# Editing a minibinder against a bacterial HD/PDEase domain-containing protein

Target, a bacterial HD/PDEase domain-containing protein: MQPQTRPELRPTLPQWAVVTPERLEHIQRVAELAAAWAEKMVIPDSERHRWLRAVWLHDALRDAPLEELTRWASTTPGPPELRHGPASAARAKSEGEIDRGVLDAVRYHSIGLAEWDMVGRTLYCADFLEPGRNSDREWREELAQRFPDDSKGVLRQIAEVRLTRLIASRWPIPEPTYRFWNSLAAGASGSR

Starting binder: GNEELKKFFKKQSKLIRDYYIWPDDYYTGPLSKKGKKEKELEEIKEKARKEVKEFKKEIKDWLENKADELTEEEKLVLKIAYEIFEEILEHL

This is the structural model for those sequences.
Amino acid sequence: MQPQTRPELRPTLPQWAVVTPERLEHIQRVAELAAAWAEKMVIPDSERHRWLRAVWLHDALRDAPLEELTRWASTTPGPPELRHGPASAARAKSEGEIDRGVLDAVRYHSIGLAEWDMVGRTLYCADFLEPGRNSDREWREELAQRFPDDSKGVLRQIAEVRLTRLIASRWPIPEPTYRFWNSLAAGASGSR
Amino acid sequence: GNEELKKFFKKQSKLIRDYYIWPDDYYTGPLSKKGKKEKELEEIKEKARKEVKEFKKEIKDWLENKADELTEEEKLVLKIAYEIFEEILEHL
Repeated sequence: MQPQTRPELRPTLPQWAVVTPERLEHIQRVAELAAAWAEKMVIPDSERHRWLRAVWLHDALRDAPLEELTRWASTTPGPPELRHGPASAARAKSEGEIDRGVLDAVRYHSIGLAEWDMVGRTLYCADFLEPGRNSDREWREELAQRFPDDSKGVLRQIAEVRLTRLIASRWPIPEPTYRFWNSLAAGASGSR
Repeated sequence: GNEELKKFFKKQSKLIRDYYIWPDDYYTGPLSKKGKKEKELEEIKEKARKEVKEFKKEIKDWLENKADELTEEEKLVLKIAYEIFEEILEHL
């Protein structure tokens, strides 16, 4: 009988991925964190596979040139940092990914989405908390340890920090980001 | 293809990567505050502004004077890049 846990580092990147070695290492760390959470939370294998598919897709086009990002996400405003989620989601859908929760997790992973199921919420948190993040290490480690027992509280704290950084940098707040925050701030969904 | 255009797109990608910062603590490029005093950072920002302004002029030159050498997709990419560089200047 094979072990329940399979390495998240197996070659699960899509063949169309364009990532640097450093980006691949990031994706691997996100996968390891999400898998560790799934084990501690006793997540069914079918759901764990959804989490890991989203992880392996989320940055798949992160290092693609603007030409490729434009081909897959021509209507998405902003730089490669904001286009690669939508571009990867569009490419994955064209290649047969039909799971809306996975696609929405990938598409919105940089900016948040109020309507996420746990796939998007987990990816958003793991992406922010994976151990390769250098700043605020002690605080991020506390959040990562707490996620299995209080995922909604951790999610709110991450969303707050990221929104605060947008405001401090005087960046426009994307509509999905503002709605995402509102859905977390009062313990209720954002706007209807 | 056009070797000059390939080199131009490569430079374009580098400038966007170096200077377009979504608030994210993975950023380690030239505008990183880490290990820099405010005066040093402002000098780097001023250099970035000059470099971006010059590159925007080069994008316009491609679109206005070398358009025959561009596919419609390449024209769209350059127009989007121009908008990206305008946003960079607004936030430098």

All structures and binding changes here are computed predictions, unconfirmed by measurement.

## Step 1

Does D to Q at binder position 24 favour binding or disfavour it?

It strongly disfavours predicted binding, so the starting binder remains the reference, the best design so far. D24, in a binder loop, forms a salt bridge with target R133. With neutral Q, the binder cannot be placed reliably, suggesting that the charge helps anchor this design.

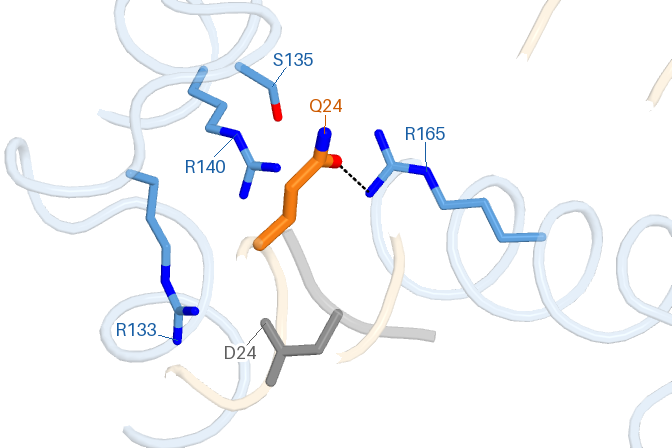
D to Q at position 24 near target R133, S135, R140 and R165, with the old side chain gray, the new orange and target residues blue. Dashes in these pictures mark polar contacts in a single prediction; some don't hold up in repeat predictions, and the text doesn't count them.

## Step 2

After P to W at position 23, does binding go down?

Yes, predicted binding falls sharply, and the reference stands. The loop's P23 nestles against target R165, L166, S169 and W171, whereas the variant's placement is uncertain. W may be too bulky, and the loop may need proline's rigidity.

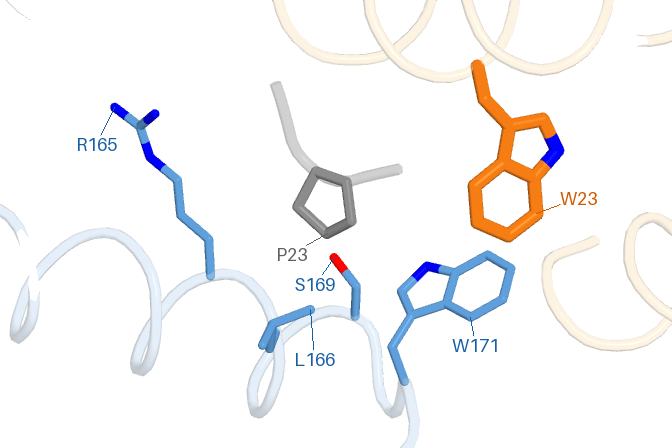
P to W at position 23, overlaid on the reference pose beside target R165, L166, S169 and W171.

## Step 3

Y to D at position 26: keep or toss?

Keep; predicted binding improves greatly, making this the reference. In the binder's loop, Y26 merely rests against target R133, while D26 forms salt bridges with target R23, R62 and R133. A small acid probably suits this positive cluster better than a neutral ring does.

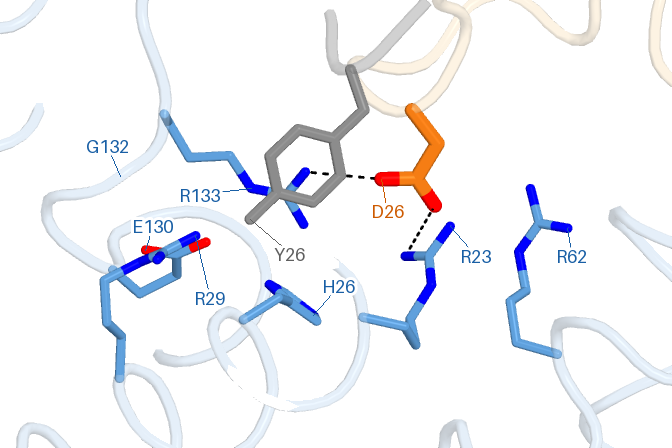
Y to D at position 26, with target residues including R23, R62 and R133.

## Step 4

Does Q to F at position 12 help binding or hinder it?

It greatly hinders predicted binding and is dropped. On binder helix 1, Q12 only grazes target L66. F12 makes fuller contact, but the binder shifts: its I21 loses a backbone hydrogen bond to target W171, and its P23 trades target R165 and L166 for E81 and L82. The local gain seems to unseat the loop.

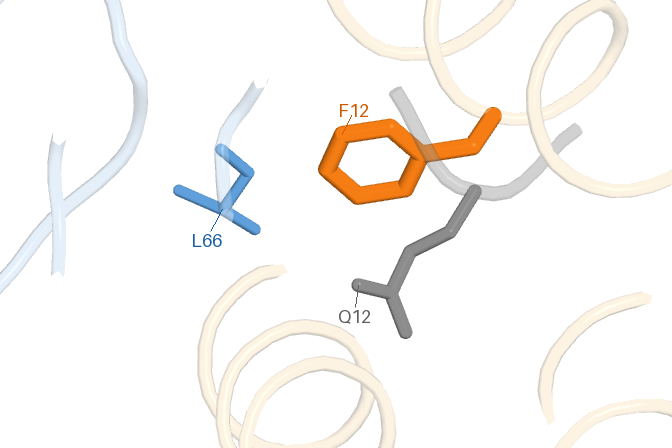
Q to F at position 12, beside target L66.

## Step 5

After S to D at position 13 and E to Q at position 87, does binding drop?

No, predicted binding rises greatly, and both edits enter the reference. On helix 1, S13 makes only faint contact; D13 sits against target P65 and hydrogen-bonds to the backbone of target L66, plausibly capping a helix. Binder R17 also gains contact with target P80. On helix 3, Q87 touches target W171 less than E87 does. D13 is the likelier contributor, but neither edit is tested alone.

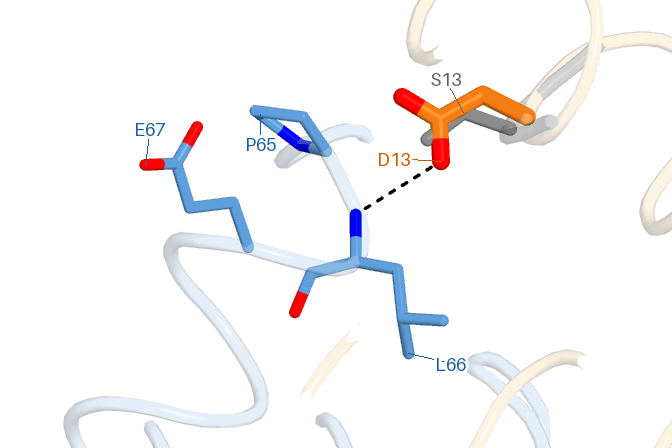
S to D at position 13, beside target P65, L66 and E67.

## Step 6

Y to L at position 20 with H to W at position 91: keep or toss?

Toss; modelled binding is much worse. Loop position 20 retains target W171 but exchanges target P79 for E81. On helix 3, W91 keeps the histidine's contact with target W171 and adds a hydrogen bond to the backbone of target S169. Binder R17 loses target R62 and D63, which may outweigh new salt bridges from the loop. Either edit could be responsible.

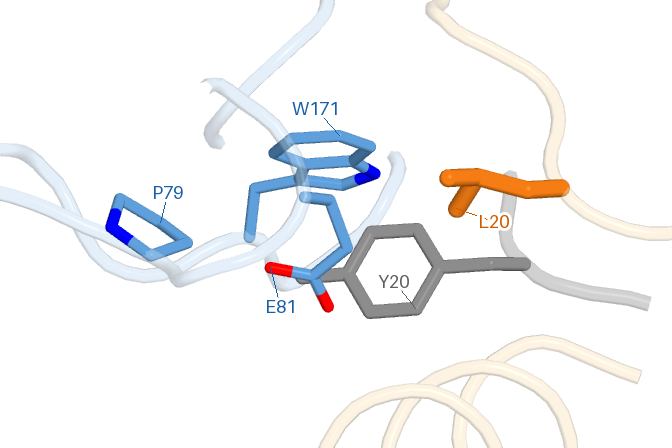
Y to L at position 20, with target P79, E81 and W171.

## Step 7

Do I to L at position 16 and D to N at position 26 favour binding or disfavour it?

They strongly disfavour it in the prediction, so neither stays. On helix 1, position 16 moves from target P80 to L66, and neighbouring binder R17 loses its hydrogen bonds to the target backbone. N26 still touches target R133, but the salt bridges vanish. Since N resembles D in size, charge probably matters, although the helix edit may contribute.

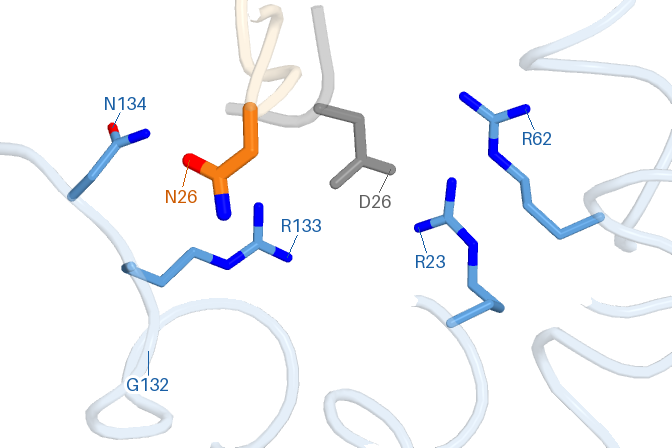
D to N at position 26, near target R23, R62 and R133.

## Step 8

After W to V at position 22 and D to Y at position 26, does binding weaken?

Yes, predicted binding weakens greatly, and the reference holds. The loop's W22 spans target E81, L82, L166, W171 and P174; little V22 reaches only E81. Y26 gives up the salt bridges, and the binder shifts. Step 3 already shows the cost of Y26, so the share due to V22 is unknown.

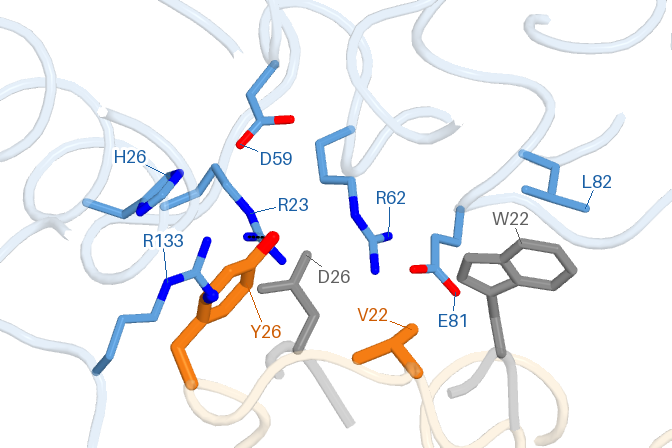
W to V at position 22 and D to Y at position 26, with target R23, R62, E81, L82 and R133.

## Step 9

D to L at position 13 with D to A at position 25: keep or toss?

Toss; computed binding is far worse, with no dependable bound arrangement. The L side chain cannot reproduce D13's hydrogen bond to target L66, nor can A form the salt bridges from loop residue D25 to target R140 and R165. Either loss could explain the result.

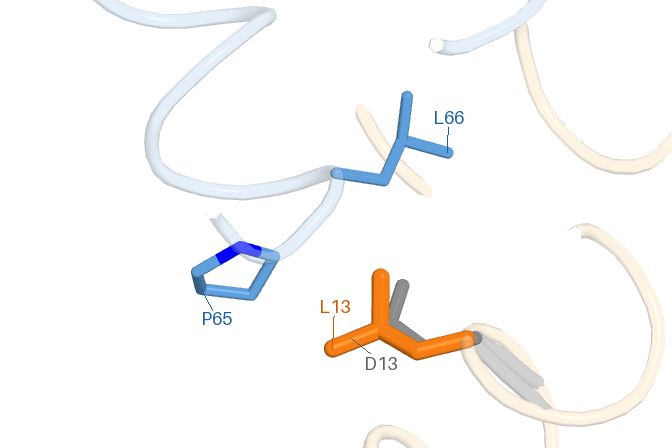
D to L at position 13, overlaid on the reference pose beside target P65 and L66.

## Step 10

Do D to S at position 13 and E to P at position 74 help binding or hinder it?

They markedly hinder predicted binding and are discarded. S13 lacks the hydrogen bond to target L66, and binder R17 loses its own to target R62 and A64. P74 removes an acid near target E67, which should ease repulsion, but makes no lasting contact and may disturb binder helix 3. These effects cannot be separated here.

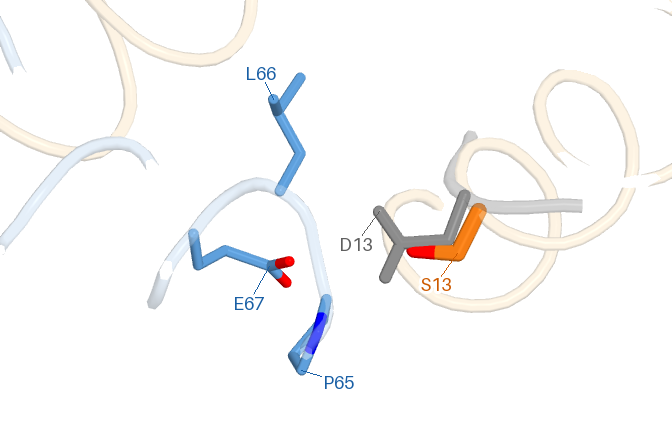
D to S at position 13, beside target P65, L66 and E67.

## Step 11

After I to V at position 80, does binding go down?

No, predicted binding stays about level, and the reference keeps I80. This helix 3 residue touches target L66, T70 and R83, while the shorter V80 retains only L66. That hydrophobic contact appears sufficient here.

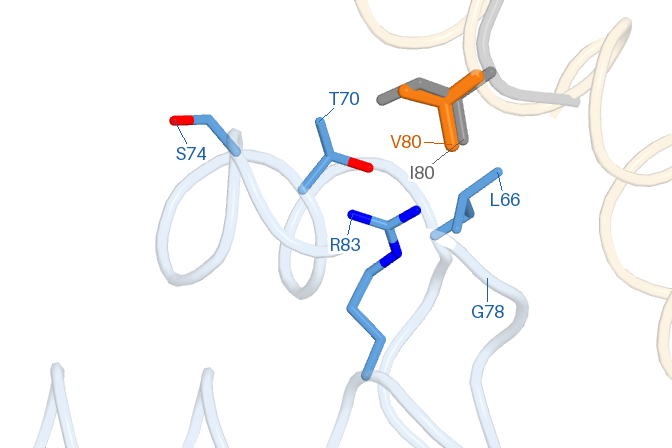
I to V at position 80, with target L66, T70 and R83.

## Step 12

D to V at position 13 with Y to V at position 20: keep or toss?

Toss; expected binding worsens greatly, and the binder's position becomes uncertain. V offers neither D13's hydrogen bond to target L66 nor, presumably, Y20's reach across target P79 and W171. Which matters more is unresolved.

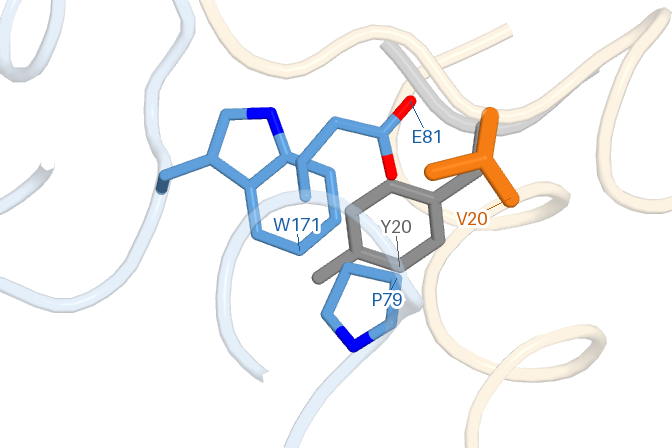
Y to V at position 20, with target P79, E81 and W171.

## Step 13

Does A to P at position 81 favour binding or disfavour it?

It heavily disfavours modelled binding, so A81 stays. P81 turns a glancing contact with target L66 into a closer one, yet binder R17 loses target P80 and its hydrogen bond to target R62, and binder W22 loses target W171. Proline lacks the backbone NH a helix needs, so distortion of helix 3 may spread across the interface.

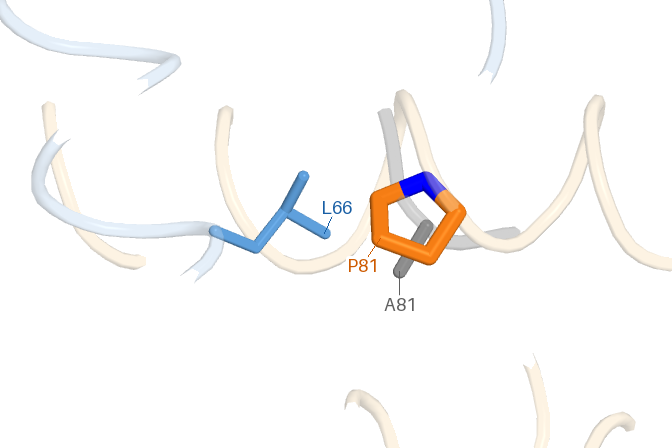
A to P at position 81, beside target L66.

## Step 14

After Y to E at position 20, does binding fall?

Yes, predicted binding falls steeply, leaving the reference unchanged. Y20 lies against target P79 and W171, whereas E20 only brushes W171. The binder moves, and its D26 loses the salt bridge to target R62. With L and V also appearing in poorer variants, this site seems to prefer an aromatic ring.

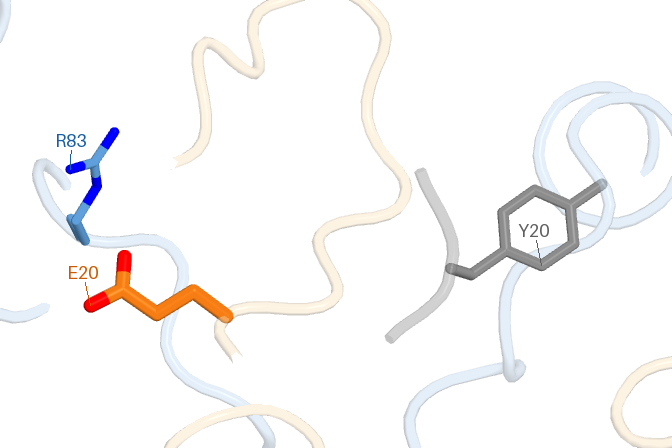
Y to E at position 20 near target R83, with the reference binder overlaid on the new pose.

## Step 15

R to D at position 17 with W to L at position 22: keep or toss?

Toss; predicted binding is much poorer. From helix 1, R17 hydrogen-bonds to the backbone of target R62 and A64 and touches target D63 and P80. D17 makes no stable contact, L22 merely skims target E81, and the binder shifts. Both replacements may lack the necessary reach, though neither is isolated.

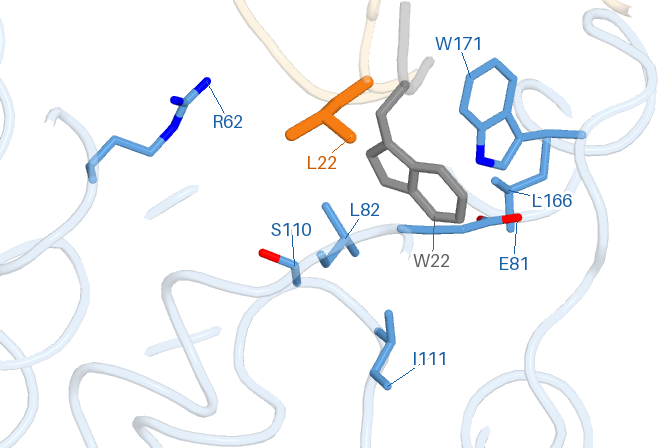
W to L at position 22, with target E81, L82, L166 and W171.

## Step 16

Do D to W at position 24 and I to N at position 84 favour binding or disfavour it?

They disfavour predicted binding, and neither is kept. In this reference, D24 scarcely reaches target R162; W24 contacts target E81, S110, R162 and L166. On helix 3, N84 replaces packing against target L66, G78 and P79 with a hydrogen bond to the G78 backbone. Binder V77 and I80 also lose target L66, so weakened helix packing may outweigh the loop's added contacts.

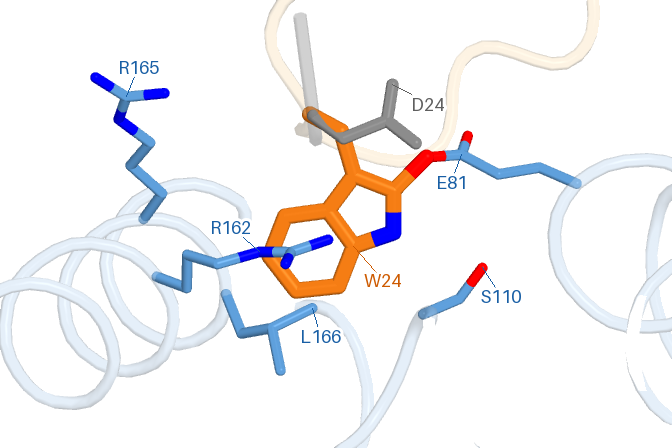
D to W at position 24, with target E81, S110, R162 and L166.

## Step 17

After D to I at position 24 and D to P at position 25, does binding decline?

Yes, computed binding declines sharply, and the reference stands. I24 meets target E81, but P25 forfeits the salt bridges to target R140 and R165 and hardly reaches target R133. Lost charge, an altered loop shape or both may be responsible.

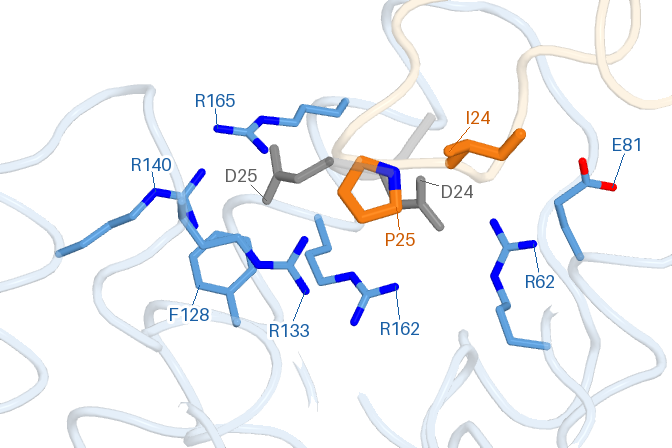
D to I at position 24 and D to P at position 25, with target E81, R133, R140 and R165.

## What this target wants from a binder

The best design overall comes from step 5 and is predicted to bind far better than the start. It carries S to D at position 13, Y to D at position 26 and E to Q at position 87.

Final binder: GNEELKKFFKKQDKLIRDYYIWPDDDYTGPLSKKGKKEKELEEIKEKARKEVKEFKKEIKDWLENKADELTEEEKLVLKIAYEIFEQILEHL

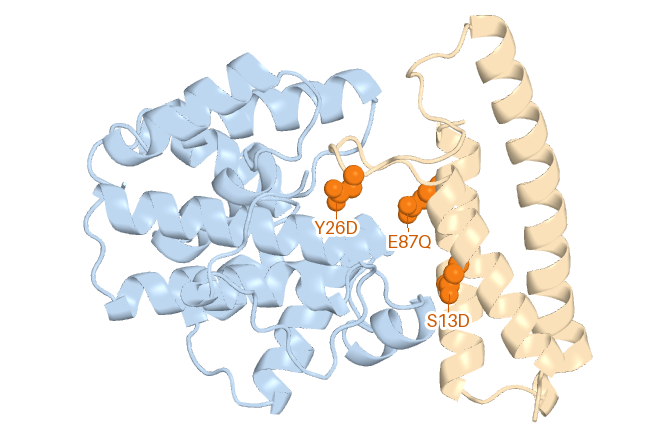
The final complex, with the target pale blue, the binder pale orange and side chains differing from the start as orange spheres.

The predictions favour an acidic binder loop facing the target's arginines. The clearest case is D26, against target R23, R62 and R133. Support for D25 comes from paired edits, while D24 matters at least in the starting design. Earlier in the loop, they favour rings: aromatic Y20 against target P79 and W171, broad W22 across target L82, L166 and W171, and compact P23.

On binder helix 1, they favour side chains that hydrogen-bond to the target backbone, D13 and R17, although neither is tested alone. On helix 3, they favour hydrophobic V77, I80 and I84 around target L66, with V tolerated at position 80.

The predictions argue against neutralising the loop's acids, shrinking Y20 or W22, adding bulk at binder positions 12 or 23, or placing proline in helix 3. An added contact seems worth little when it displaces others.